A binder at this site on the target, a peptidase A2 domain-containing protein from the TACK group of archaea, faced a mixed chemical problem. Aromatic and aliphatic side chains, which generally favor burial, lay among basic ones, which need water or a polar partner.

Target sequence: MKCTLELADEYEYLKEDYVEPYPVVSIRLHRRELKGVIAVNALVDTGFDGALILSRSLGDYISRYVEPDGFEELDAAWIGIPCDVYVVNVQIDGRWFRVKSYLPRAGDLGTIVGRILLNKVYICLRGPERKLYFAKTPPSKSRR

Starting minibinder, 73 residues: SLENAKEIAEIGLKQFPPPSPDPDVVNRIILTFEGKTYELLFYREEDDDGNIYAVIVIIQEDEKTDVVDILLN

Folding the sequences together gives this model.
Amino acid sequence: MKCTLELADEYEYLKEDYVEPYPVVSIRLHRRELKGVIAVNALVDTGFDGALILSRSLGDYISRYVEPDGFEELDAAWIGIPCDVYVVNVQIDGRWFRVKSYLPRAGDLGTIVGRILLNKVYICLRGPERKLYFAKTPPSKSRR
Amino acid sequence: SLENAKEIAEIGLKQFPPPSPDPDVVNRIILTFEGKTYELLFYREEDDDGNIYAVIVIIQEDEKTDVVDILLN
Repeated sequence: MKCTLELADEYEYLKEDYVEPYPVVSIRLHRRELKGVIAVNALVDTGFDGALILSRSLGDYISRYVEPDGFEELDAAWIGIPCDVYVVNVQIDGRWFRVKSYLPRAGDLGTIVGRILLNKVYICLRGPERKLYFAKTPPSKSRR
Repeated sequence: SLENAKEIAEIGLKQFPPPSPDPDVVNRIILTFEGKTYELLFYREEDDDGNIYAVIVIIQEDEKTDVVDILLN
């Protein structure tokens, strides 16, 4: 698989106190009841089997304008986390997808993108450099 | 809201007719209208009465957006 940066955005891992730096990407959110598009950074989490988890602050903002589209329990480890569900338009890697987002009814898991979105993009994690990139071309044949 | 949103949406819809019947699919085009550039998103919604709409999201800038619904037959 060939990761190229000729036409792709470069992202830097986020460094916070008391944790190892972690990969984030910029995403944009739209829902008609909101006043425009919201740009946020999201943790890249291949362990999450959904599209999007909303941070407390982002989810509280959305909930002022938007009634939940549903309610689901998000399976996390050995527990179910009750969540309000908001269907949103999400831009990742310059492309838009309509997906479910999950707002835990209590607590704050941060803003997290999972496999439903990550499986739609070519992403390269360059851990030693603390950087990540989206590839713009499919991988070339492996026989070369 | 955006000036000329309905006209922009109708021009854009001609470039991507019809939106996918899958409501989770979002199509995207870039449209220039009267010297300005717009990002248009298209998807399909059905209301409670069974009417099916093309939903066109028009984005000029993050804080300059509009939404137009166009009834599909």

All structures and effects on binding described here were computed, and none was measured.

The starting binder presented four strands and nearby loops. Its Val26, Arg28, Leu41 and Ile59 surrounded target Trp96, while its Glu39, Glu45, Asp62 and Asp69 paired with target arginines. Each mutant was built on and compared with the template, the best design up to that point.

## Mutant 1: E39Q+V67E

E39Q+V67E was predicted to reduce binding sharply. On binder strand 2, Gln39 kept the hydrogen bond to target Trp96 but, being neutral, lost the salt bridge to target Arg28. On strand 4, Glu67 added a salt bridge to the existing contact with target Arg32. Neither edit could be blamed individually.

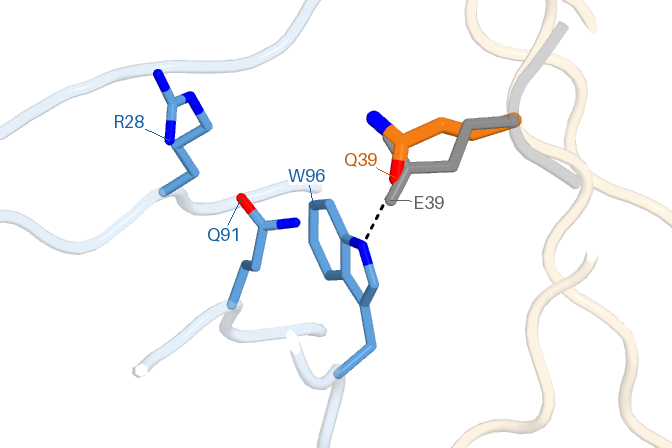
E39Q beside target Arg28, Gln91 and Trp96, with the old side chain gray, the new one orange and target residues blue. Dashes in these pictures mark polar contacts in a single prediction; only those that persist from model to model count as bonds in the text.

## Mutant 2: E39D

With E39D, predicted affinity fell below the template's. Binder Asp39 kept the charge but made no steady contact, giving up target Arg28 and Trp96. One methylene shorter than glutamate, it probably lacked the reach.

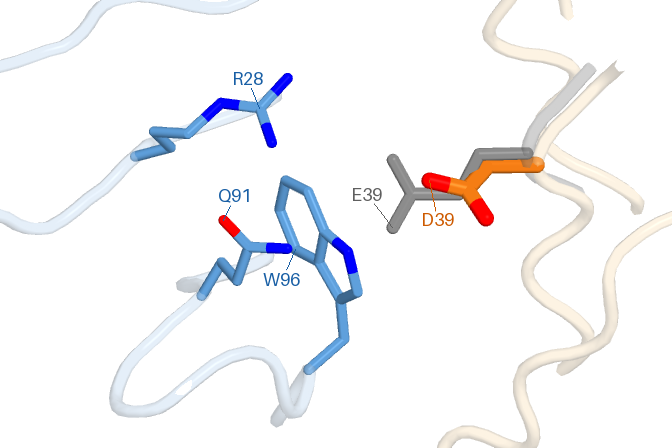
E39D with target Arg28, Gln91 and Trp96.

## Mutant 3: L41M+D62Q

The modelled interaction of L41M+D62Q gained strength, and this mutant became the template. On binder strand 2, Leu41 had touched only target Trp96, whereas the longer, flexible Met41 also reached His30 and Asn89. Loop residue Gln62 exchanged the aspartate's salt bridge to target Arg28 and its contacts with Val37 for a backbone hydrogen bond with that arginine.

Binder Asp24 also gained a salt bridge to target Lys120, and binder Val26 a backbone hydrogen bond with Trp96, although both had appeared in mutant 1 too. Broader packing plausibly helped, but the edits were not separated.

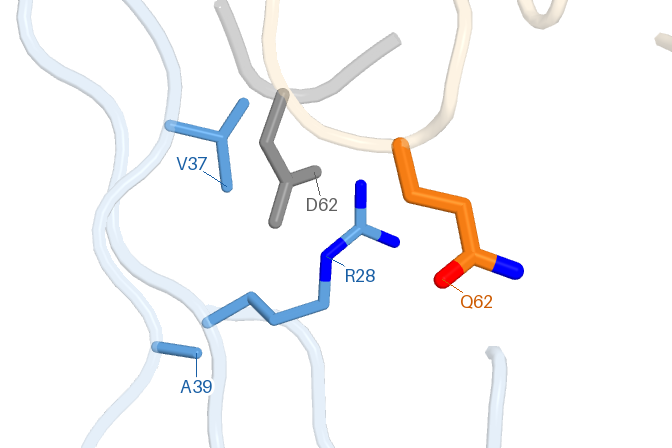
D62Q with target Arg28, Val37 and Ala39.

## Mutant 4: D24E+V26I

For D24E+V26I, the prediction was much weaker binding. In the binder loop, Glu24 lost the salt bridge to target Lys120 and the backbone hydrogen bond with Arg98. Ile26 added contact with target Asn89 but lost its backbone bond with Trp96, and binder Asp22 lost Lys120. The larger side chains may together have displaced the loop.

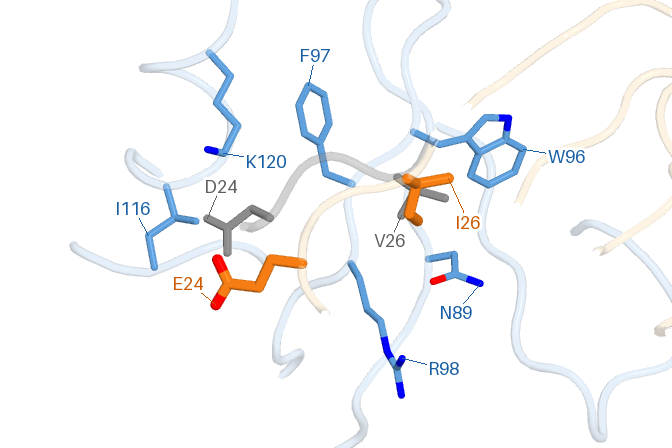
V26I and D24E with target Asn89, Trp96, Phe97, Arg98, Ile116 and Lys120.

## Mutant 5: E63G

Computed affinity dropped steeply with E63G, and no reliable binding arrangement emerged. Glu63, on binder strand 4, had shared a backbone hydrogen bond with target Val37. Glycine can form that bond too, so its flexibility may instead have loosened the strand.

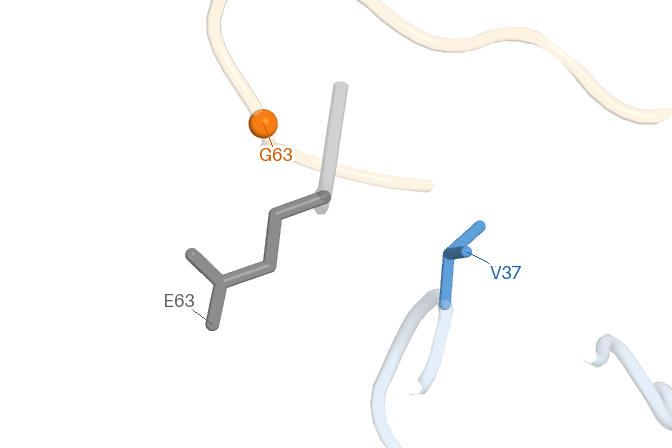
E63G near target Val37, with the variant laid onto the earlier design's pose.

## Mutant 6: I59A

The I59A mutant lost much of the template's predicted strength and could not be placed with confidence. Ile59, on binder strand 3, had lain against target Val37 and Trp96. A methyl group was presumably too small to fill this hydrophobic space.

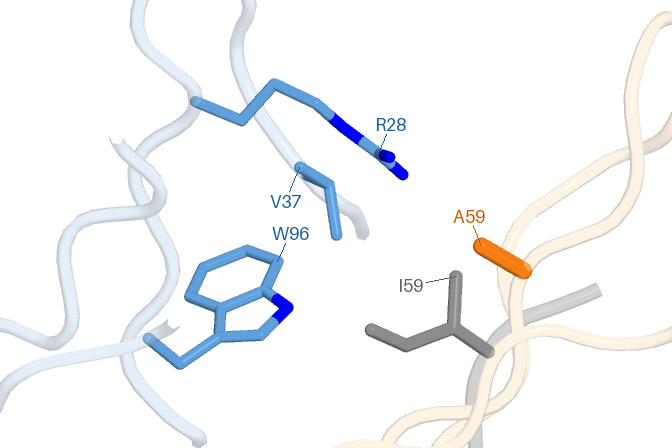
I59A with target Arg28, Val37 and Trp96.

## Mutant 7: D22L

D22L was predicted to weaken binding greatly. Asp22, in the binder loop, had formed a salt bridge with target Lys120, while leucine found no lasting partner. Binder Val25 also lost target Phe97, and binder Val26 its backbone bond with Trp96, suggesting that the aspartate helped hold the whole loop in place.

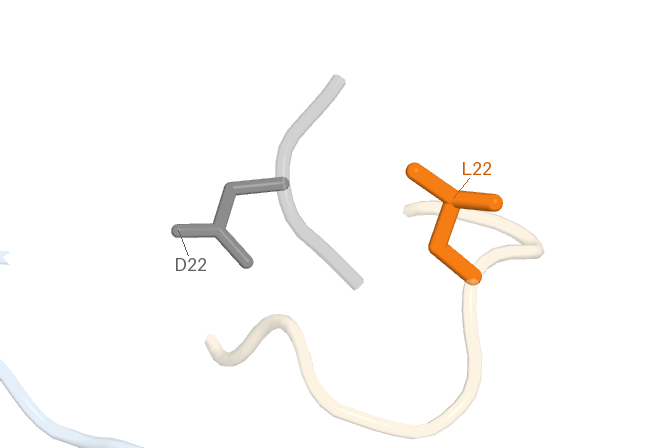
D22L, with the old binder laid onto the new pose and no target residue close enough to be drawn.

## Mutant 8: T65Q

Modelled affinity with T65Q lay far below the template's. Thr65, on binder strand 4, had rested against target His30 and Gly36. Glutamine instead hydrogen-bonded to His30 and the backbone of Arg32 and Leu34, while binder Gln62 lost its bond with target Arg28. The new bonds apparently did not replace the close fit of a compact, strand-favoring residue.

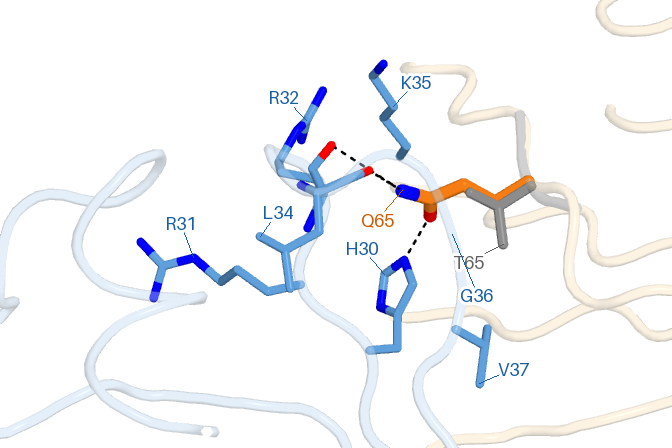
T65Q with target His30, Arg31, Arg32, Leu34, Lys35, Gly36 and Val37.

## Mutant 9: Y43A+V67T

The computed interaction of Y43A+V67T was much weaker, with no dependable placement. Binder Tyr43, on strand 2, had lain against target Arg98, and binder Val67 against Arg32. Both edits removed nonpolar surface of the kind that can cover an arginine side chain, and either might have been responsible.

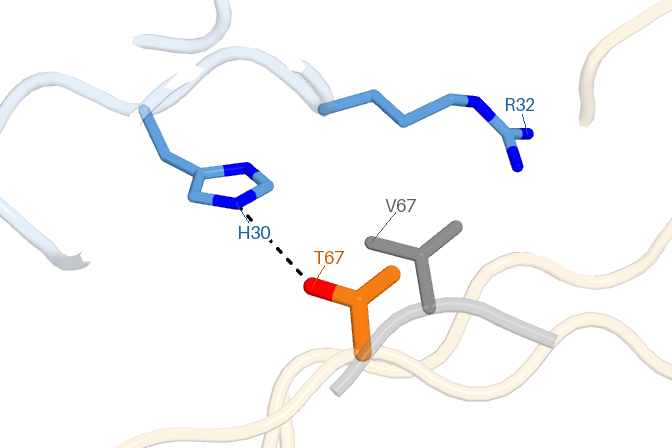
V67T with target His30 and Arg32.

## Mutant 10: E39W

For E39W, the prediction was a large loss of binding and an uncertain complex. In this template, binder Glu39 paired with target Arg28 and hydrogen-bonded to Gln91 and Trp96. A bulky indole was unlikely to reproduce that polar network.

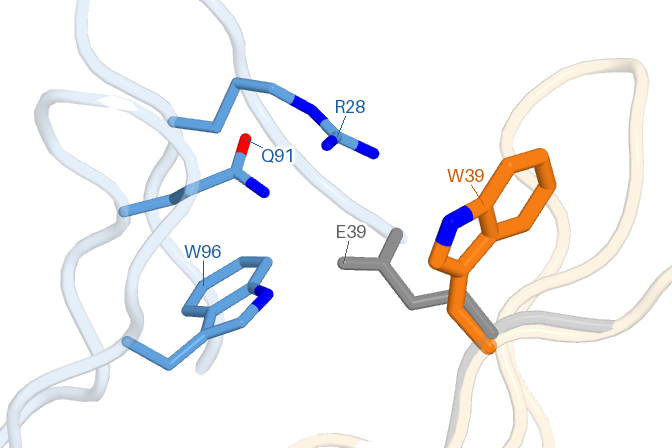
E39W near target Arg28, Gln91 and Trp96, with the variant laid onto the earlier design's pose.

## Mutant 11: R28S+V55D

Predicted affinity declined with R28S+V55D. Binder Arg28, on strand 1, had covered part of target Trp96, which serine only grazed. On strand 3, Asp55 turned a marginal contact with target Arg32 into a salt bridge, but binder Glu45 lost its own bridge to that residue, and binder Glu39 its bond to Trp96. The added acid may merely have replaced an existing partner while the tryptophan lost cover.

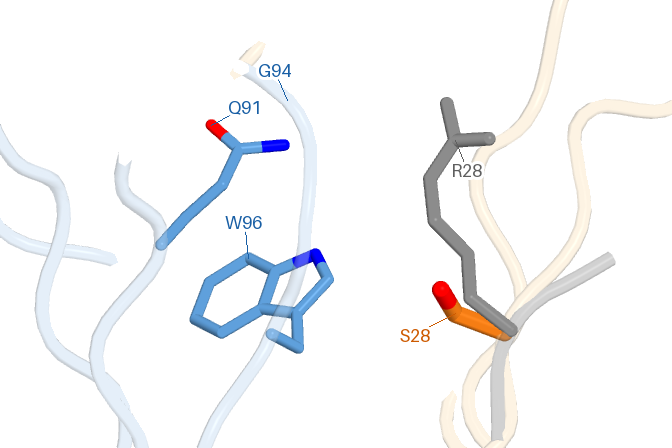
R28S with target Gln91, Gly94 and Trp96.

## Mutant 12: E39A

The modelled interaction of E39A weakened severely, leaving the binder's position unresolved. Alanine removed the carboxylate that had engaged target Arg28, Gln91 and Trp96. Since a small replacement fared as poorly as a large one, crowding alone seemed not to explain the sensitivity of binder position 39.

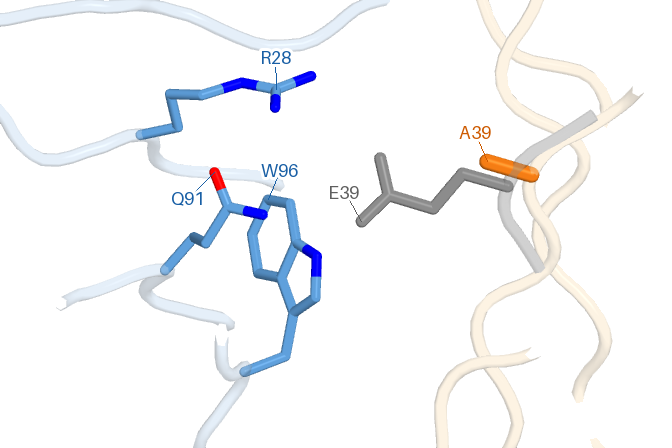
E39A with target Arg28, Gln91 and Trp96.

## Mutant 13: D24L

D24L was predicted to enhance binding and was carried forward as the template. Binder Leu24 kept the backbone hydrogen bond with target Arg98 but gave up the salt bridge and packing with Lys120. No new contact explained the gain. With binder Asp22 already serving that lysine, another acid may have cost more to desolvate than it returned.

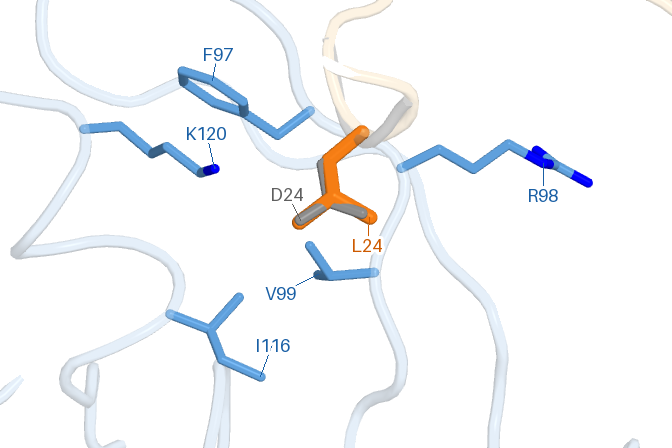
D24L with target Phe97, Arg98, Val99, Ile116 and Lys120.

## Mutant 14: V26I+E39N

Computed affinity diminished with V26I+E39N. Binder Ile26 again reached target Asn89, this time keeping its backbone bond with Trp96, but binder Met41 lost Asn89 and His30. The shorter Asn39 made neither of the glutamate's hydrogen bonds, to target Gln91 and Trp96. This resembled E39D, although a cost from the isoleucine could not be excluded.

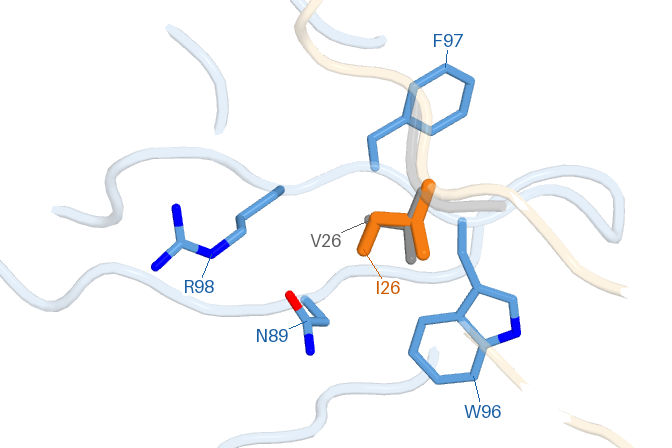
V26I with target Asn89, Trp96, Phe97 and Arg98.

## Mutant 15: E39F+E45K

The E39F+E45K mutant was far weaker in the model and had no well-defined bound position. Binder Phe39 could not replace the hydrogen bonds to target Gln91 and Trp96. Further along strand 2, Glu45 had bridged target Arg32 and Arg98, which would be expected to repel a lysine. Either edit could have sufficed.

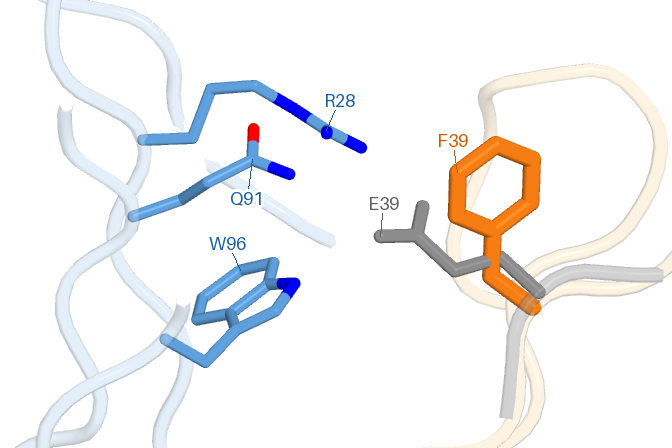
E39F near target Arg28, Gln91 and Trp96, with the variant laid onto the earlier design's pose.

## Mutant 16: D22S+E45D

For D22S+E45D, the prediction was greatly reduced binding without a trustworthy complex. Binder Ser22 lacked the charge that had paired with target Lys120, and binder Asp45 may have been too short to span target Arg32 and Arg98. Their separate effects remained unknown.

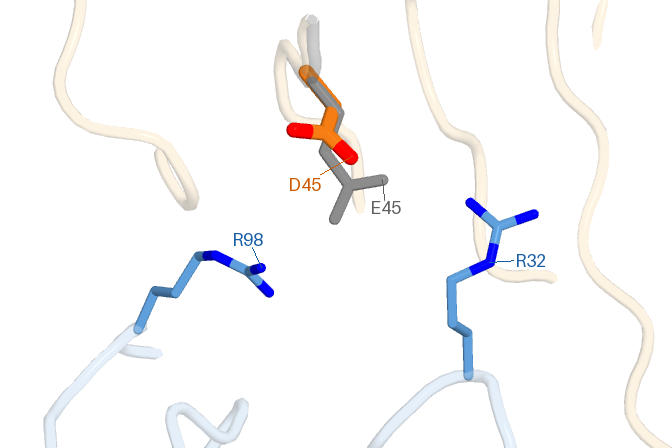
E45D near target Arg32 and Arg98, with the variant laid onto the earlier design's pose.

## Mutant 17: Y43V+E45Q

Predicted affinity fell far with Y43V+E45Q, and the binder could not be positioned reliably. Binder Val43 lacked the ring that had lain against target Arg98, while binder Gln45 lacked the charge for Arg32 and Arg98. Withdrawing both kinds of support from Arg98 was a plausible cause.

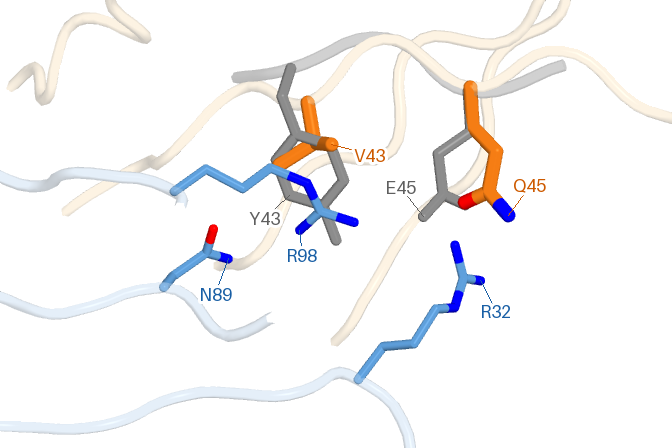
E45Q and Y43V near target Arg32, Asn89 and Arg98, with the variant laid onto the earlier design's pose.

## Mutant 18: E63G

Applied to the template containing Leu24, E63G again lost much predicted strength and gave no credible placement. Binder Glu63 had still shared its backbone hydrogen bond with target Val37, so the repeat supported the inference that this strand tolerated added flexibility poorly.

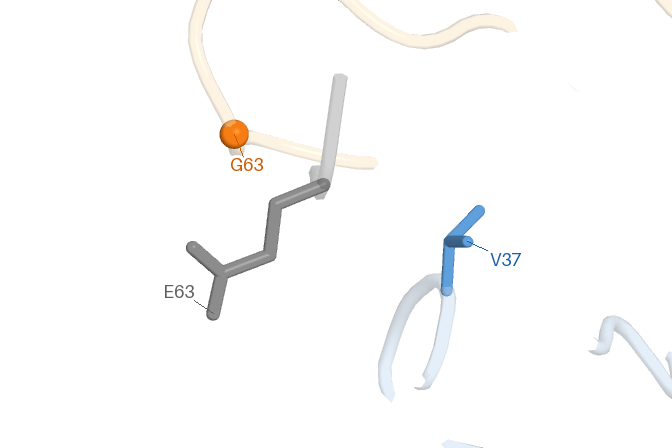
E63G near target Val37, with the variant laid onto the earlier design's pose.

## The final design and the site's preferences

The best design was mutant 13, carrying D24L+L41M+D62Q. Its interface was modelled with confidence, and its predicted binding was far better than that of the starting binder.

Final sequence: SLENAKEIAEIGLKQFPPPSPDPLVVNRIILTFEGKTYELMFYREEDDDGNIYAVIVIIQEQEKTDVVDILLN

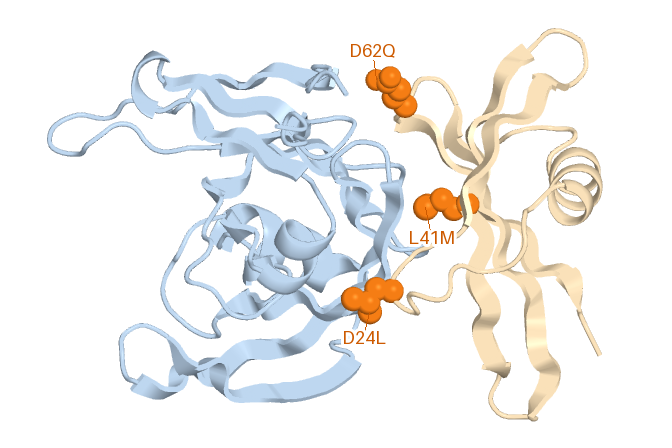
The whole final complex, with the target pale blue, the binder pale orange and side chains that differ from the start as orange spheres.

The predictions favored close cover of target Trp96 by binder Val26, Arg28, Met41 and Ile59, with the clearest evidence for a sizeable hydrophobic residue at 59. Methionine at 41 and glutamine at 62 were supported only as a pair. Binder position 39 called for glutamate, whose length and charge suited the polar groups of target Gln91 and Trp96 near Arg28.

Around the target's basic residues, the predictions favored binder Asp22 opposite Lys120 and, on evidence from paired edits, Glu45 between Arg32 and Arg98, with an aromatic ring at 43. Leucine was preferred to aspartate at binder position 24, and compact threonine to glutamine at 65. The favored design also held backbone hydrogen bonds from binder positions 24, 26 and 63 to target Arg98, Trp96 and Val37, respectively.

The changes to avoid, according to the predictions, were glycine at binder position 63, alanine at 59, and shortening or neutralizing the key acids. Extra polar contacts were no reason in themselves to accept an edit, particularly when established ones were lost in exchange.